A phenylalanine stands on a helix of the target, a carrier domain-containing protein from Frankiaceae, near one end of the site studied here. Small and branched hydrophobic residues follow it along the helix, flanked by charged ones, and a loop runs alongside. A minibinder of 92 residues was modelled against this surface.

The target sequence, which may be one domain of the full protein: MSQQVEDIEIFIIDIVSQRLEVPVEEIPSDAAIGSFGIDSFGAVEIAVALKNTYDVLFVAGEIGVDFTIADIAELAVEKLAQPVDVGA

The starting binder: LLKKLKRRRRRRIRRKLRVIVRVFLPRFSKRMQRIVRIYYRLAQEPGLSEEEADDVFNIAENIVYAVEQEYGAEFEAELAAAGDDADEDENN

The predicted pose of the binder on its target:
Amino acid sequence: MSQQVEDIEIFIIDIVSQRLEVPVEEIPSDAAIGSFGIDSFGAVEIAVALKNTYDVLFVAGEIGVDFTIADIAELAVEKLAQPVDVGA
Amino acid sequence: LLKKLKRRRRRRIRRKLRVIVRVFLPRFSKRMQRIVRIYYRLAQEPGLSEEEADDVFNIAENIVYAVEQEYGAEFEAELAAAGDDADEDENN
Repeated sequence: MSQQVEDIEIFIIDIVSQRLEVPVEEIPSDAAIGSFGIDSFGAVEIAVALKNTYDVLFVAGEIGVDFTIADIAELAVEKLAQPVDVGA
Repeated sequence: LLKKLKRRRRRRIRRKLRVIVRVFLPRFSKRMQRIVRIYYRLAQEPGLSEEEADDVFNIAENIVYAVEQEYGAEFEAELAAAGDDADEDENN
């Protein structure tokens, strides 16, 4: 797991910990976020936080409640790695 | 053509946000209420650059999607009710 992915996972876990009011060590990075109580509004809060901190944009519905925190972090890193310059 | 499609999408999103703010906002957590108020206000700003508008409407569409997922049928009913007074431009 890359350092970028790990950093973003930790960031997401902190958001989820605050929303659910549970310790960070109880939040699995390999289980679907819906399985431990994150609904579609929680997914929006994650998306907004990632936009504000990492300048990453998610298409509506792209972060599903069936995604794991690891899945979301990997997708964020993929978006950071994709320069979108169509002006070539 | 792409500008016309973006304007139609943005009008549709603003209409949905208006209903969300009027009907659903008090039901949200305080954090979510703040997010919705910010993006509803930004979605109405006339002076946004195209890049700023793309970002604003991306987040606004995420908000709309979440309401559709969590309030589905009730949201559809409220959109239909609001539509009686709305200017429904087929060319959106």

That phenylalanine is Phe41. In the starting design it was surrounded by the binder's Phe28, from a loop, Met32, from helix 2, and Ala66, Val67, Glu70 and Tyr71, from helix 3. A script chose mutations, and each mutant was compared with the reference, meaning the best design up to that point. All structures and outcomes here were computed, and none was checked by experiment.

## Mutant 1: tryptophan and serine on neighbouring helices

Ile35→Trp/Ala66→Ser was a far poorer predicted binder than the starting design. On binder helix 2, Ile35 had rested against the target's Glu45 and Val48, while Ala66 on helix 3 had touched target Ser40 and Phe41. The mutant could not be placed on the target with confidence. Either the added bulk or the added polarity may have been responsible.

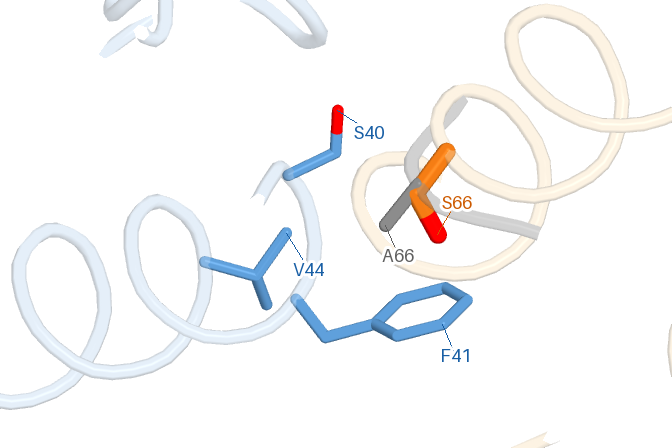
Ala66→Ser beside target Ser40, Phe41 and Val44, with the old side chain in gray, the new one in orange and the target's residues in blue. In every panel, a dashed line is a polar contact in that particular model; the text follows the consensus of the predictions, so the two can differ.

## Mutant 2: an aromatic ring at position 55

Asp55→Tyr lowered predicted affinity sharply. The aspartate, on binder helix 3, had formed a salt bridge with target Lys51 and touched target Leu57, though it also lay near the target's own Asp55. Tyrosine still leaned on Lys51 and added a hydrogen bond to target Asn52. The lost charge pair was probably worth more than that bond and the relief from repulsion together.

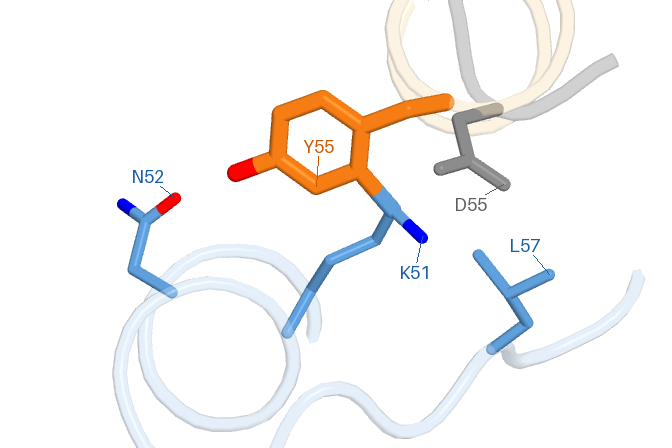
Asp55→Tyr with target Lys51, Asn52 and Leu57.

## Mutant 3: a larger side chain at position 62

With Asn62→Tyr, predicted affinity was higher. The asparagine, midway along binder helix 3, had touched target Ala60 and hydrogen-bonded to the backbone of target Phe58. Tyrosine reached Val44 and Ala47 on the target helix, lay along the target loop from Phe58 to Gly61, and bonded to the backbone of Ile63 instead. Its ring seemed to fill the space between helix and loop while keeping a polar anchor. This mutant became the reference.

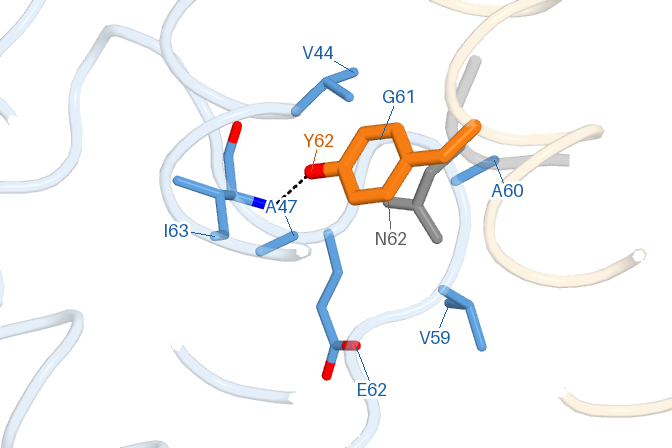
Asn62→Tyr among target Val44, Ala47, Val59, Ala60, Gly61 and Ile63.

## Mutant 4: alanine in helix 4

Asp85→Ala left predicted affinity essentially unchanged. Neither side chain at this position in binder helix 4 made lasting contact with the target, so removing the charge had little to act on. The reference kept its aspartate.

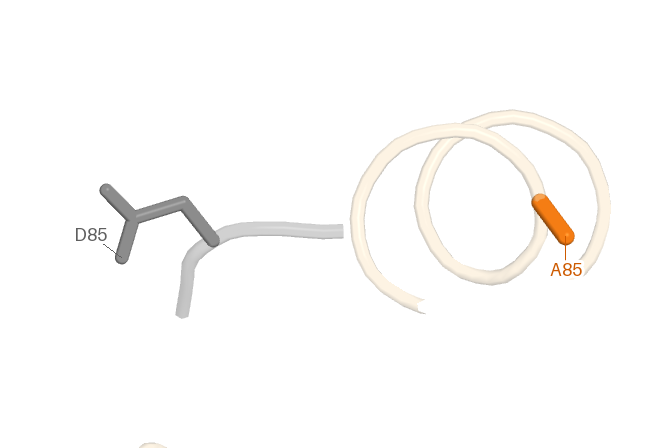
Asp85→Ala, with the old binder laid onto the new pose and no target residue near enough to draw.

## Mutant 5: a wider ring at position 65

Tyr65→Trp was inferior by the score. On binder helix 3, the tyrosine had covered Ala60 and Gly61 of the target loop. Tryptophan kept Gly61 and reached target Ser40 but left Ala60. Elsewhere, binder Glu61 picked up Ala60 and binder Ile59 met target Lys51, yet these additions did not compensate. The wider ring may have suited the loop less well.

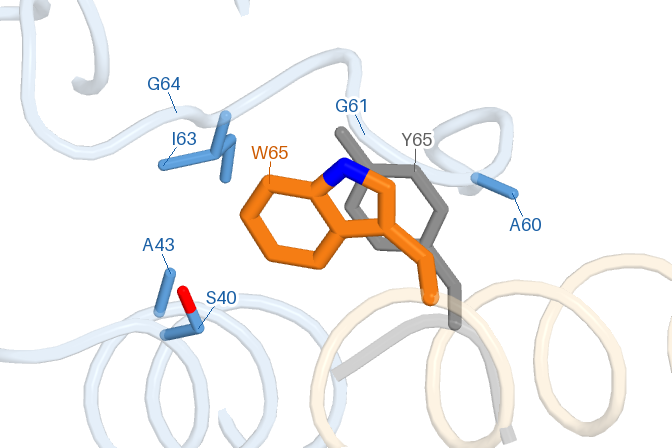
Tyr65→Trp near target Ser40, Ala60 and Gly61.

## Mutant 6: an amide in the binder's loop

Ser29→Asn was about level with the reference by the score. The serine, in the loop before binder helix 2, had hydrogen-bonded to target Glu45, whereas asparagine only grazed that residue and target Arg19. The bond apparently contributed little, as is common at an edge where water competes. The mutation was not kept.

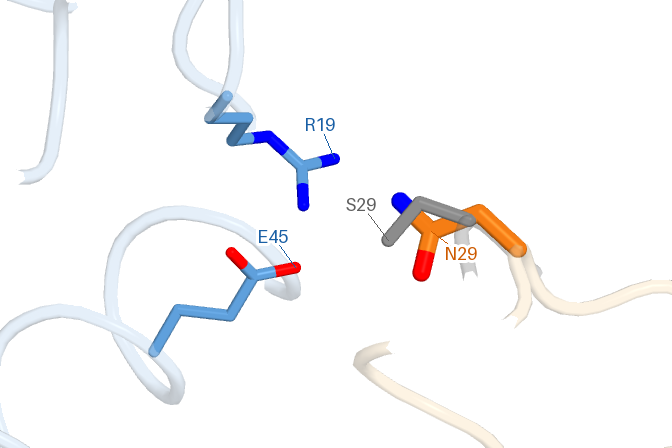
Ser29→Asn with target Arg19 and Glu45.

## Mutant 7: aromatics at positions 32 and 62

Met32→Phe/Tyr62→Trp brought a large predicted loss. On binder helix 2, Phe32 touched target Phe41 and Val44 just as methionine had. Trp62 covered the tyrosine's patch and extended to target Glu62, but made no hydrogen bond to the Ile63 backbone.

Farther off, binder Asp55 lost its salt bridge, Tyr65 left target Ala60 and Val67 left target Phe41, although binder Asn58 and Glu61 found Ala60. The extra bulk may have shifted helix 3, with neither mutation separable as the cause.

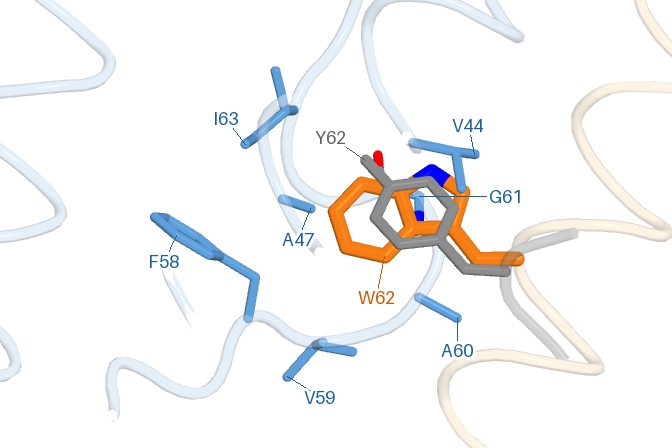
Tyr62→Trp among target Val44, Ala47, Phe58, Val59, Ala60, Gly61 and Ile63.

## Mutant 8: glutamates on helix 2

Predicted affinity for Arg31→Glu/Ile35→Glu was much lower. Binder Arg31 had formed a salt bridge with target Glu45, and its replacement set one negative charge beside another. Glu35 only brushed target Val48, which isoleucine had packed against, and binder Ser29 lost its bond to Glu45. Both mutations looked ill suited to this acidic and hydrophobic stretch, but their shares of the loss are unknown.

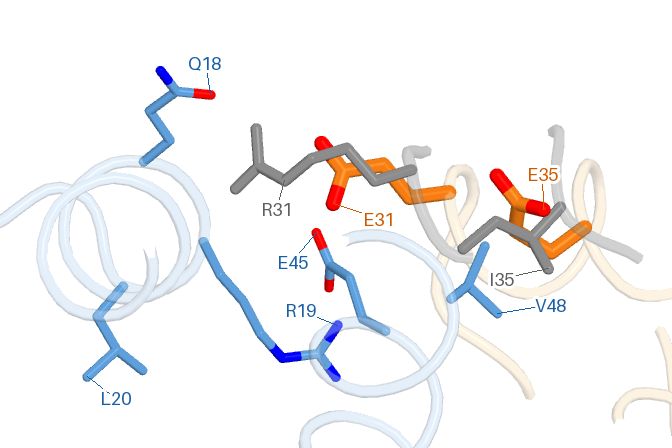
Arg31→Glu/Ile35→Glu facing target Gln18, Arg19, Glu45 and Val48.

## Mutant 9: moving a branch at position 59

Ile59→Leu made a better predicted binder. On binder helix 3, isoleucine had touched target Val48. Leucine turned to target Lys51 and Leu57, while binder Tyr39 took over at Val48, and binder Ser29 gave up its bond to target Glu45. Leucine branches farther from the backbone and sits comfortably in helices, which may have helped it meet Leu57 and the lysine's hydrocarbon stem. The reference now carried Leu59 along with Tyr62.

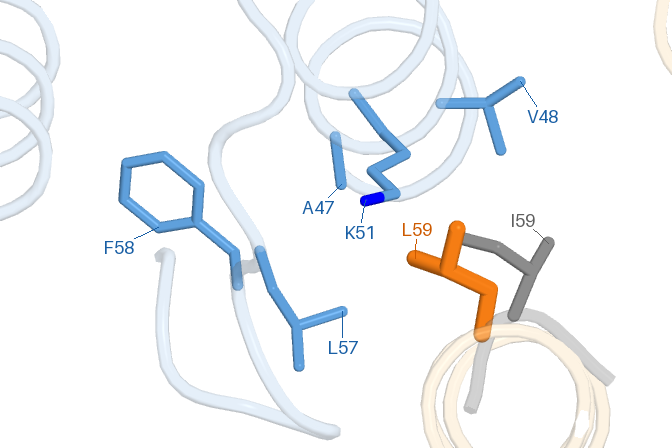
Ile59→Leu with target Val48, Lys51 and Leu57.

## Mutant 10: a ring at position 59

Leu59→Phe was far inferior by the score. The ring abandoned target Lys51 and Leu57 for Val44, Ala47 and Val48. Binder Tyr39 lost Val48, and binder Asp55 no longer packed against Lys51 or lay close to its target namesake. Phenylalanine was probably too large here, unsettling its neighbours as it moved toward surface that other binder residues already covered.

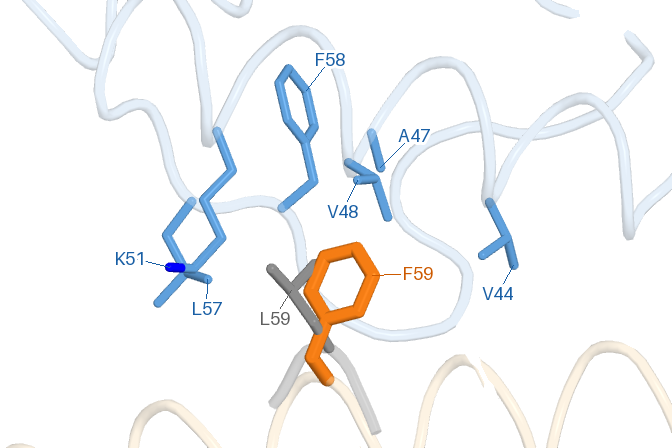
Leu59→Phe with target Val44, Ala47, Val48, Lys51 and Leu57.

## Mutant 11: a hydrophobic residue at position 70

Glu70→Leu gave a much poorer predicted binder. Despite lying near target Asp39, this glutamate on binder helix 3 had hydrogen-bonded to both the backbone and side chain of target Ser40, and had packed along Asp39 to Phe41. Leucine retained only Phe41, which binder Tyr71 then lost. A salt bridge from binder Arg31 to target Glu45 did not make up the difference. The polar start of the target helix seemed a poor home for a purely hydrophobic side chain.

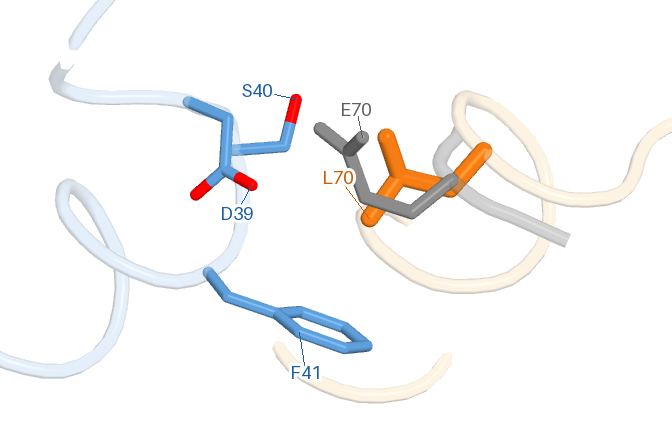
Glu70→Leu beside target Asp39, Ser40 and Phe41.

## Mutant 12: methionine at position 62

The Tyr62→Met mutant showed a steep predicted loss. Methionine still touched target Ala47 and Phe58 to Ala60, but missed Val44 and Gly61 and could not replace the bond to the Ile63 backbone. Binder Leu59 also slipped from target Lys51 and Leu57 to Val48, while binder Glu61 met Ala60. A flexible chain apparently could not stand in for a flat ring with a hydroxyl.

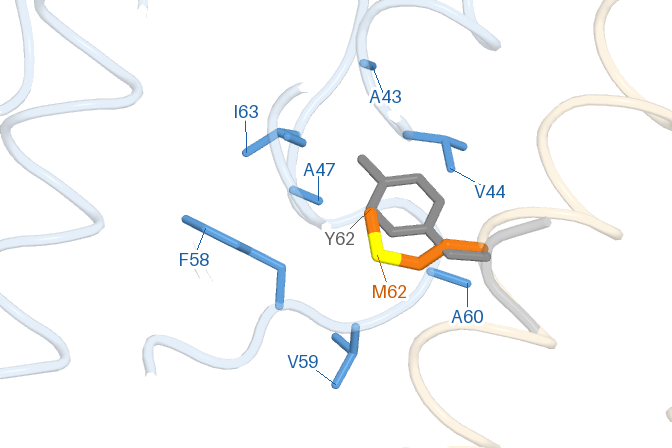
Tyr62→Met among target Val44, Ala47, Phe58, Val59, Ala60 and Ile63.

## Mutant 13: glycine at 29, valine at 58

Ser29→Gly/Asn58→Val was superior by the score. In the binder's loop, Ser29 had only skimmed target Arg19 and Glu45, and glycine made no persistent contact. On helix 3, Val58 kept the asparagine's contact with target Leu57 and added target Val59, while binder Met32 gained target Glu45. Valine suits those hydrophobic neighbours, but glycine may also have helped by freeing the loop, so neither can take sole credit. Both entered the reference.

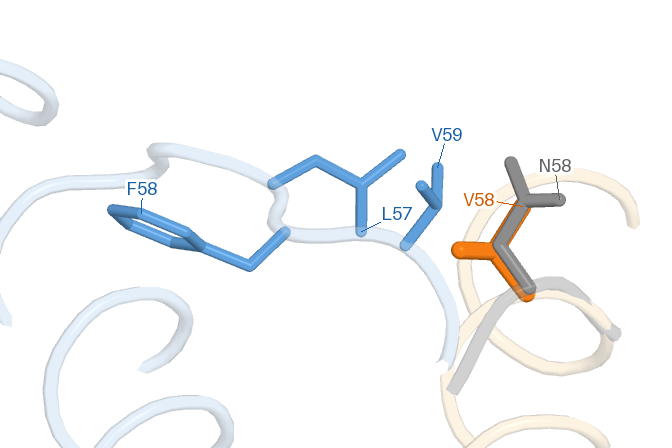
Asn58→Val against target Leu57, Phe58 and Val59.

## Mutant 14: methionine at 55, valine at 66

Under Asp55→Met/Ala66→Val, both on binder helix 3, predicted affinity fell a long way. Methionine touched target Lys51 but could form no salt bridge. Valine added target Val44 to the alanine's contacts, while binder Glu70 lost its hydrogen bonds to target Ser40 and its packing against Asp39. The missing charge, crowding at position 66 or both could explain the result.

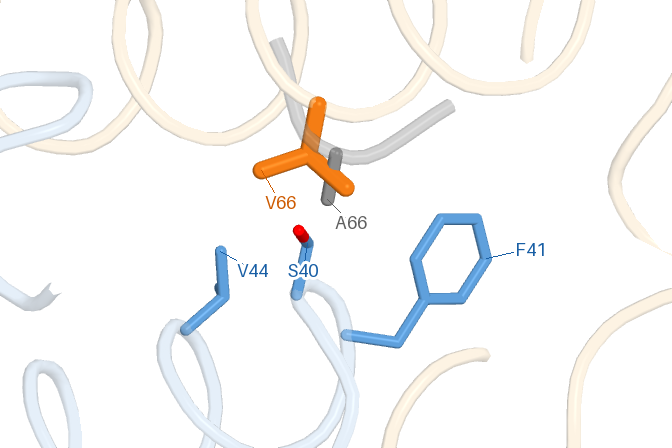
Ala66→Val with target Ser40, Phe41 and Val44.

## Mutant 15: tryptophan at 65, aspartate at 70

Tyr65→Trp/Glu70→Asp was a poorer predicted binder. This time the binder's tryptophan kept target Ala60 and Gly61 while adding Ser40. The shorter Asp70 touched target Phe41 and stayed near the negative charge of Asp39, but made no hydrogen bonds to Ser40. Tryptophan alone had already been unfavorable in an earlier reference, so the cost of shortening the acid remained unclear.

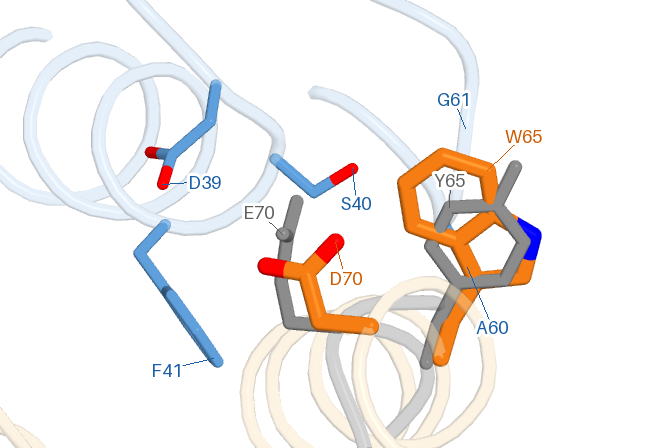
Tyr65→Trp/Glu70→Asp with target Asp39, Ser40, Phe41, Ala60 and Gly61.

## Mutant 16: leucine at position 65

For Tyr65→Leu, predicted affinity was lower. Leucine held target Ala60 but not Gly61. Binder Gln69 gained a hydrogen bond to target Ser40, and binder Met32 lost target Glu45. Taken with the tryptophan mutants, this suggested that tyrosine's flat, medium-sized ring was the closest match for the loop's small residues.

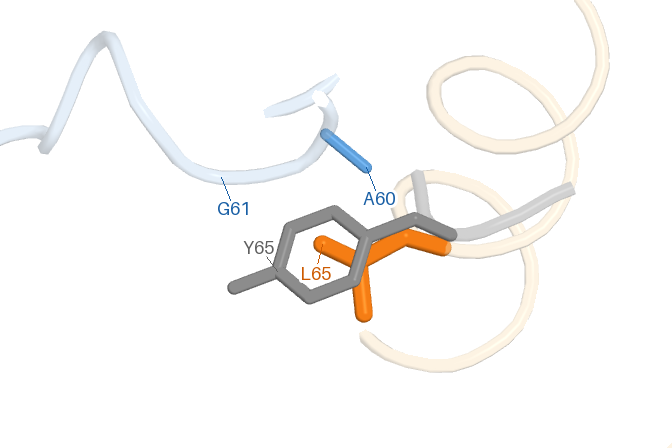
Tyr65→Leu over target Ala60 and Gly61.

## Mutant 17: arginine at position 66

Ala66→Arg came out far inferior by the score. Where the binder's alanine had sat against target Ser40 and Phe41, arginine yielded no reliable model of the complex. With no accompanying mutation, the loss belonged to this position, which probably had no room for a long, charged side chain.

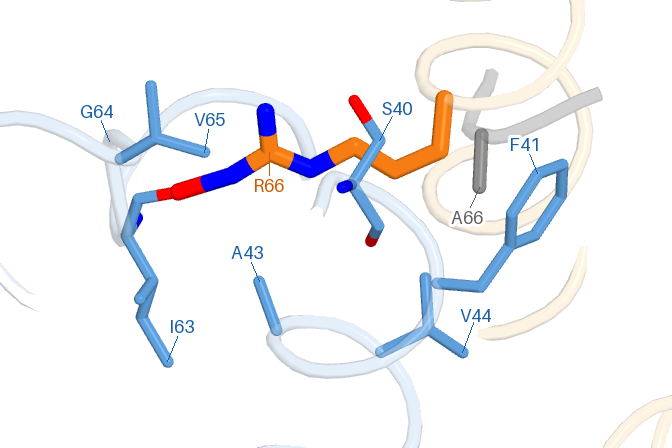
Ala66→Arg near target Ser40, Phe41, Ala43 and Val44.

## Mutant 18: isoleucine at 66, methionine at 67

Ala66→Ile/Val67→Met caused a heavy predicted loss. On binder helix 3, isoleucine added target Val44 to the alanine's contacts, and methionine touched target Phe41 as valine had. However, binder Tyr62 lost target Gly61 and its bond to the Ile63 backbone, and binder Met32 left target Glu45. Added bulk may have levered the helix away, though the two mutations could not be told apart.

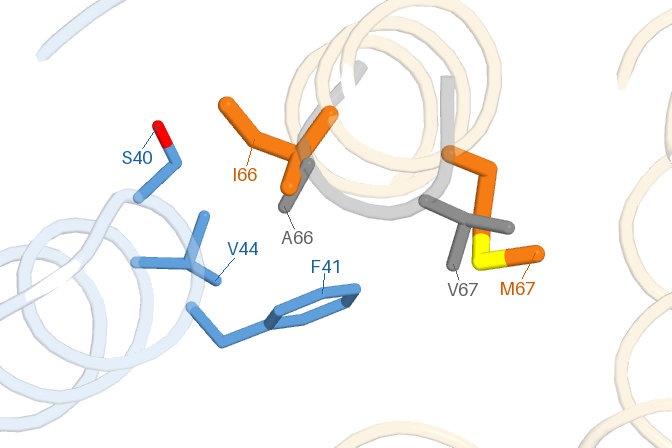
Ala66→Ile/Val67→Met beside target Ser40, Phe41 and Val44.

## Mutant 19: lysine at position 62

Tyr62→Lys had much lower predicted affinity. Lysine reached target Val44, Ala47 and Ala60, but lost the rest of the loop, including the backbone bond at Ile63. Binder Met32 also lost target Glu45. A narrow, charged side chain probably filled this largely hydrophobic hollow poorly.

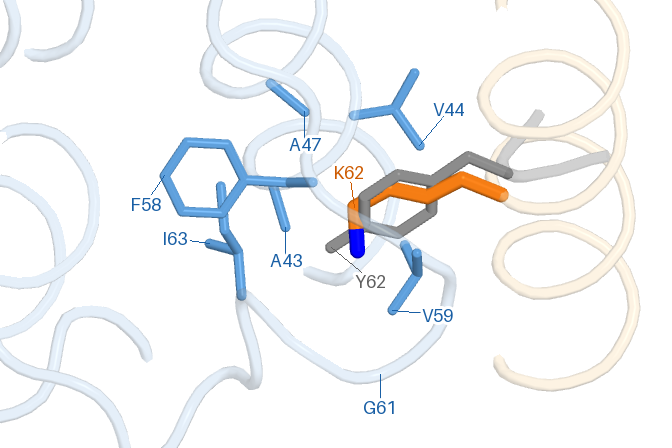
Tyr62→Lys among target Val44, Ala47, Phe58, Val59, Gly61 and Ile63.

## The resulting design

The best design overall was mutant 13, carrying Ser29→Gly/Asn58→Val/Ile59→Leu/Asn62→Tyr. It was a far better predicted binder than the starting design, and its interface was modelled with confidence.

Its sequence: LLKKLKRRRRRRIRRKLRVIVRVFLPRFGKRMQRIVRIYYRLAQEPGLSEEEADDVFVLAEYIVYAVEQEYGAEFEAELAAAGDDADEDENN

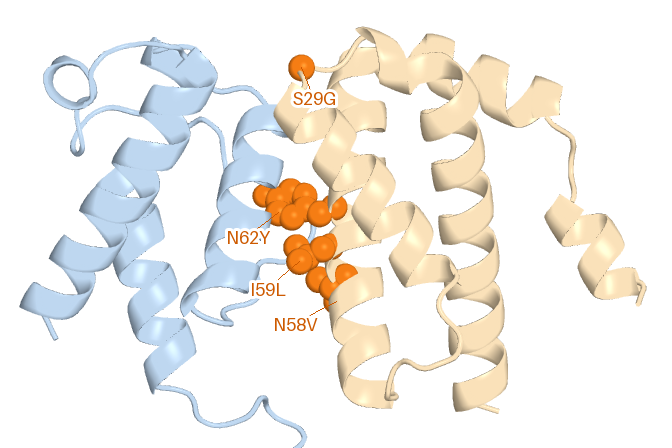
The whole final complex, with the target in pale blue, the binder in pale orange and the side chains that differ from the start as orange spheres.

## What the target wants

The predictions favor a tyrosine at binder position 62, lying between the target's helix and loop and hydrogen-bonding to the Ile63 backbone. Asparagine, methionine and lysine all did less well, as did tryptophan in a double mutant. Nearby, they favor leucine at binder position 59 against target Lys51 and Leu57, and tyrosine at 65 over target Ala60 and Gly61. Valine at 58 fits beside target Leu57 and Val59, though it was only tested together with Gly29.

Around target Phe41, the preferred design keeps the binder's Phe28, Met32, Val67 and Tyr71, with a small alanine at 66, while its Ile35 and Tyr39 cover target Val48. Polar residues frame that core: binder Asp55 pairs with target Lys51, binder Arg31 with target Glu45, and binder Glu70 hydrogen-bonds to target Ser40. Asp55 and Glu70 were worth keeping even with acidic target residues nearby.

The predictions argue against enlarging binder position 66, putting a ring at 59, replacing the acids at 55 and 70 with uncharged bulk, or presenting acids to target Glu45 and Val48. Above all, they favor side chains that fit without displacing their neighbours, since several larger ones reached more of the target and still belonged to poorer predicted binders.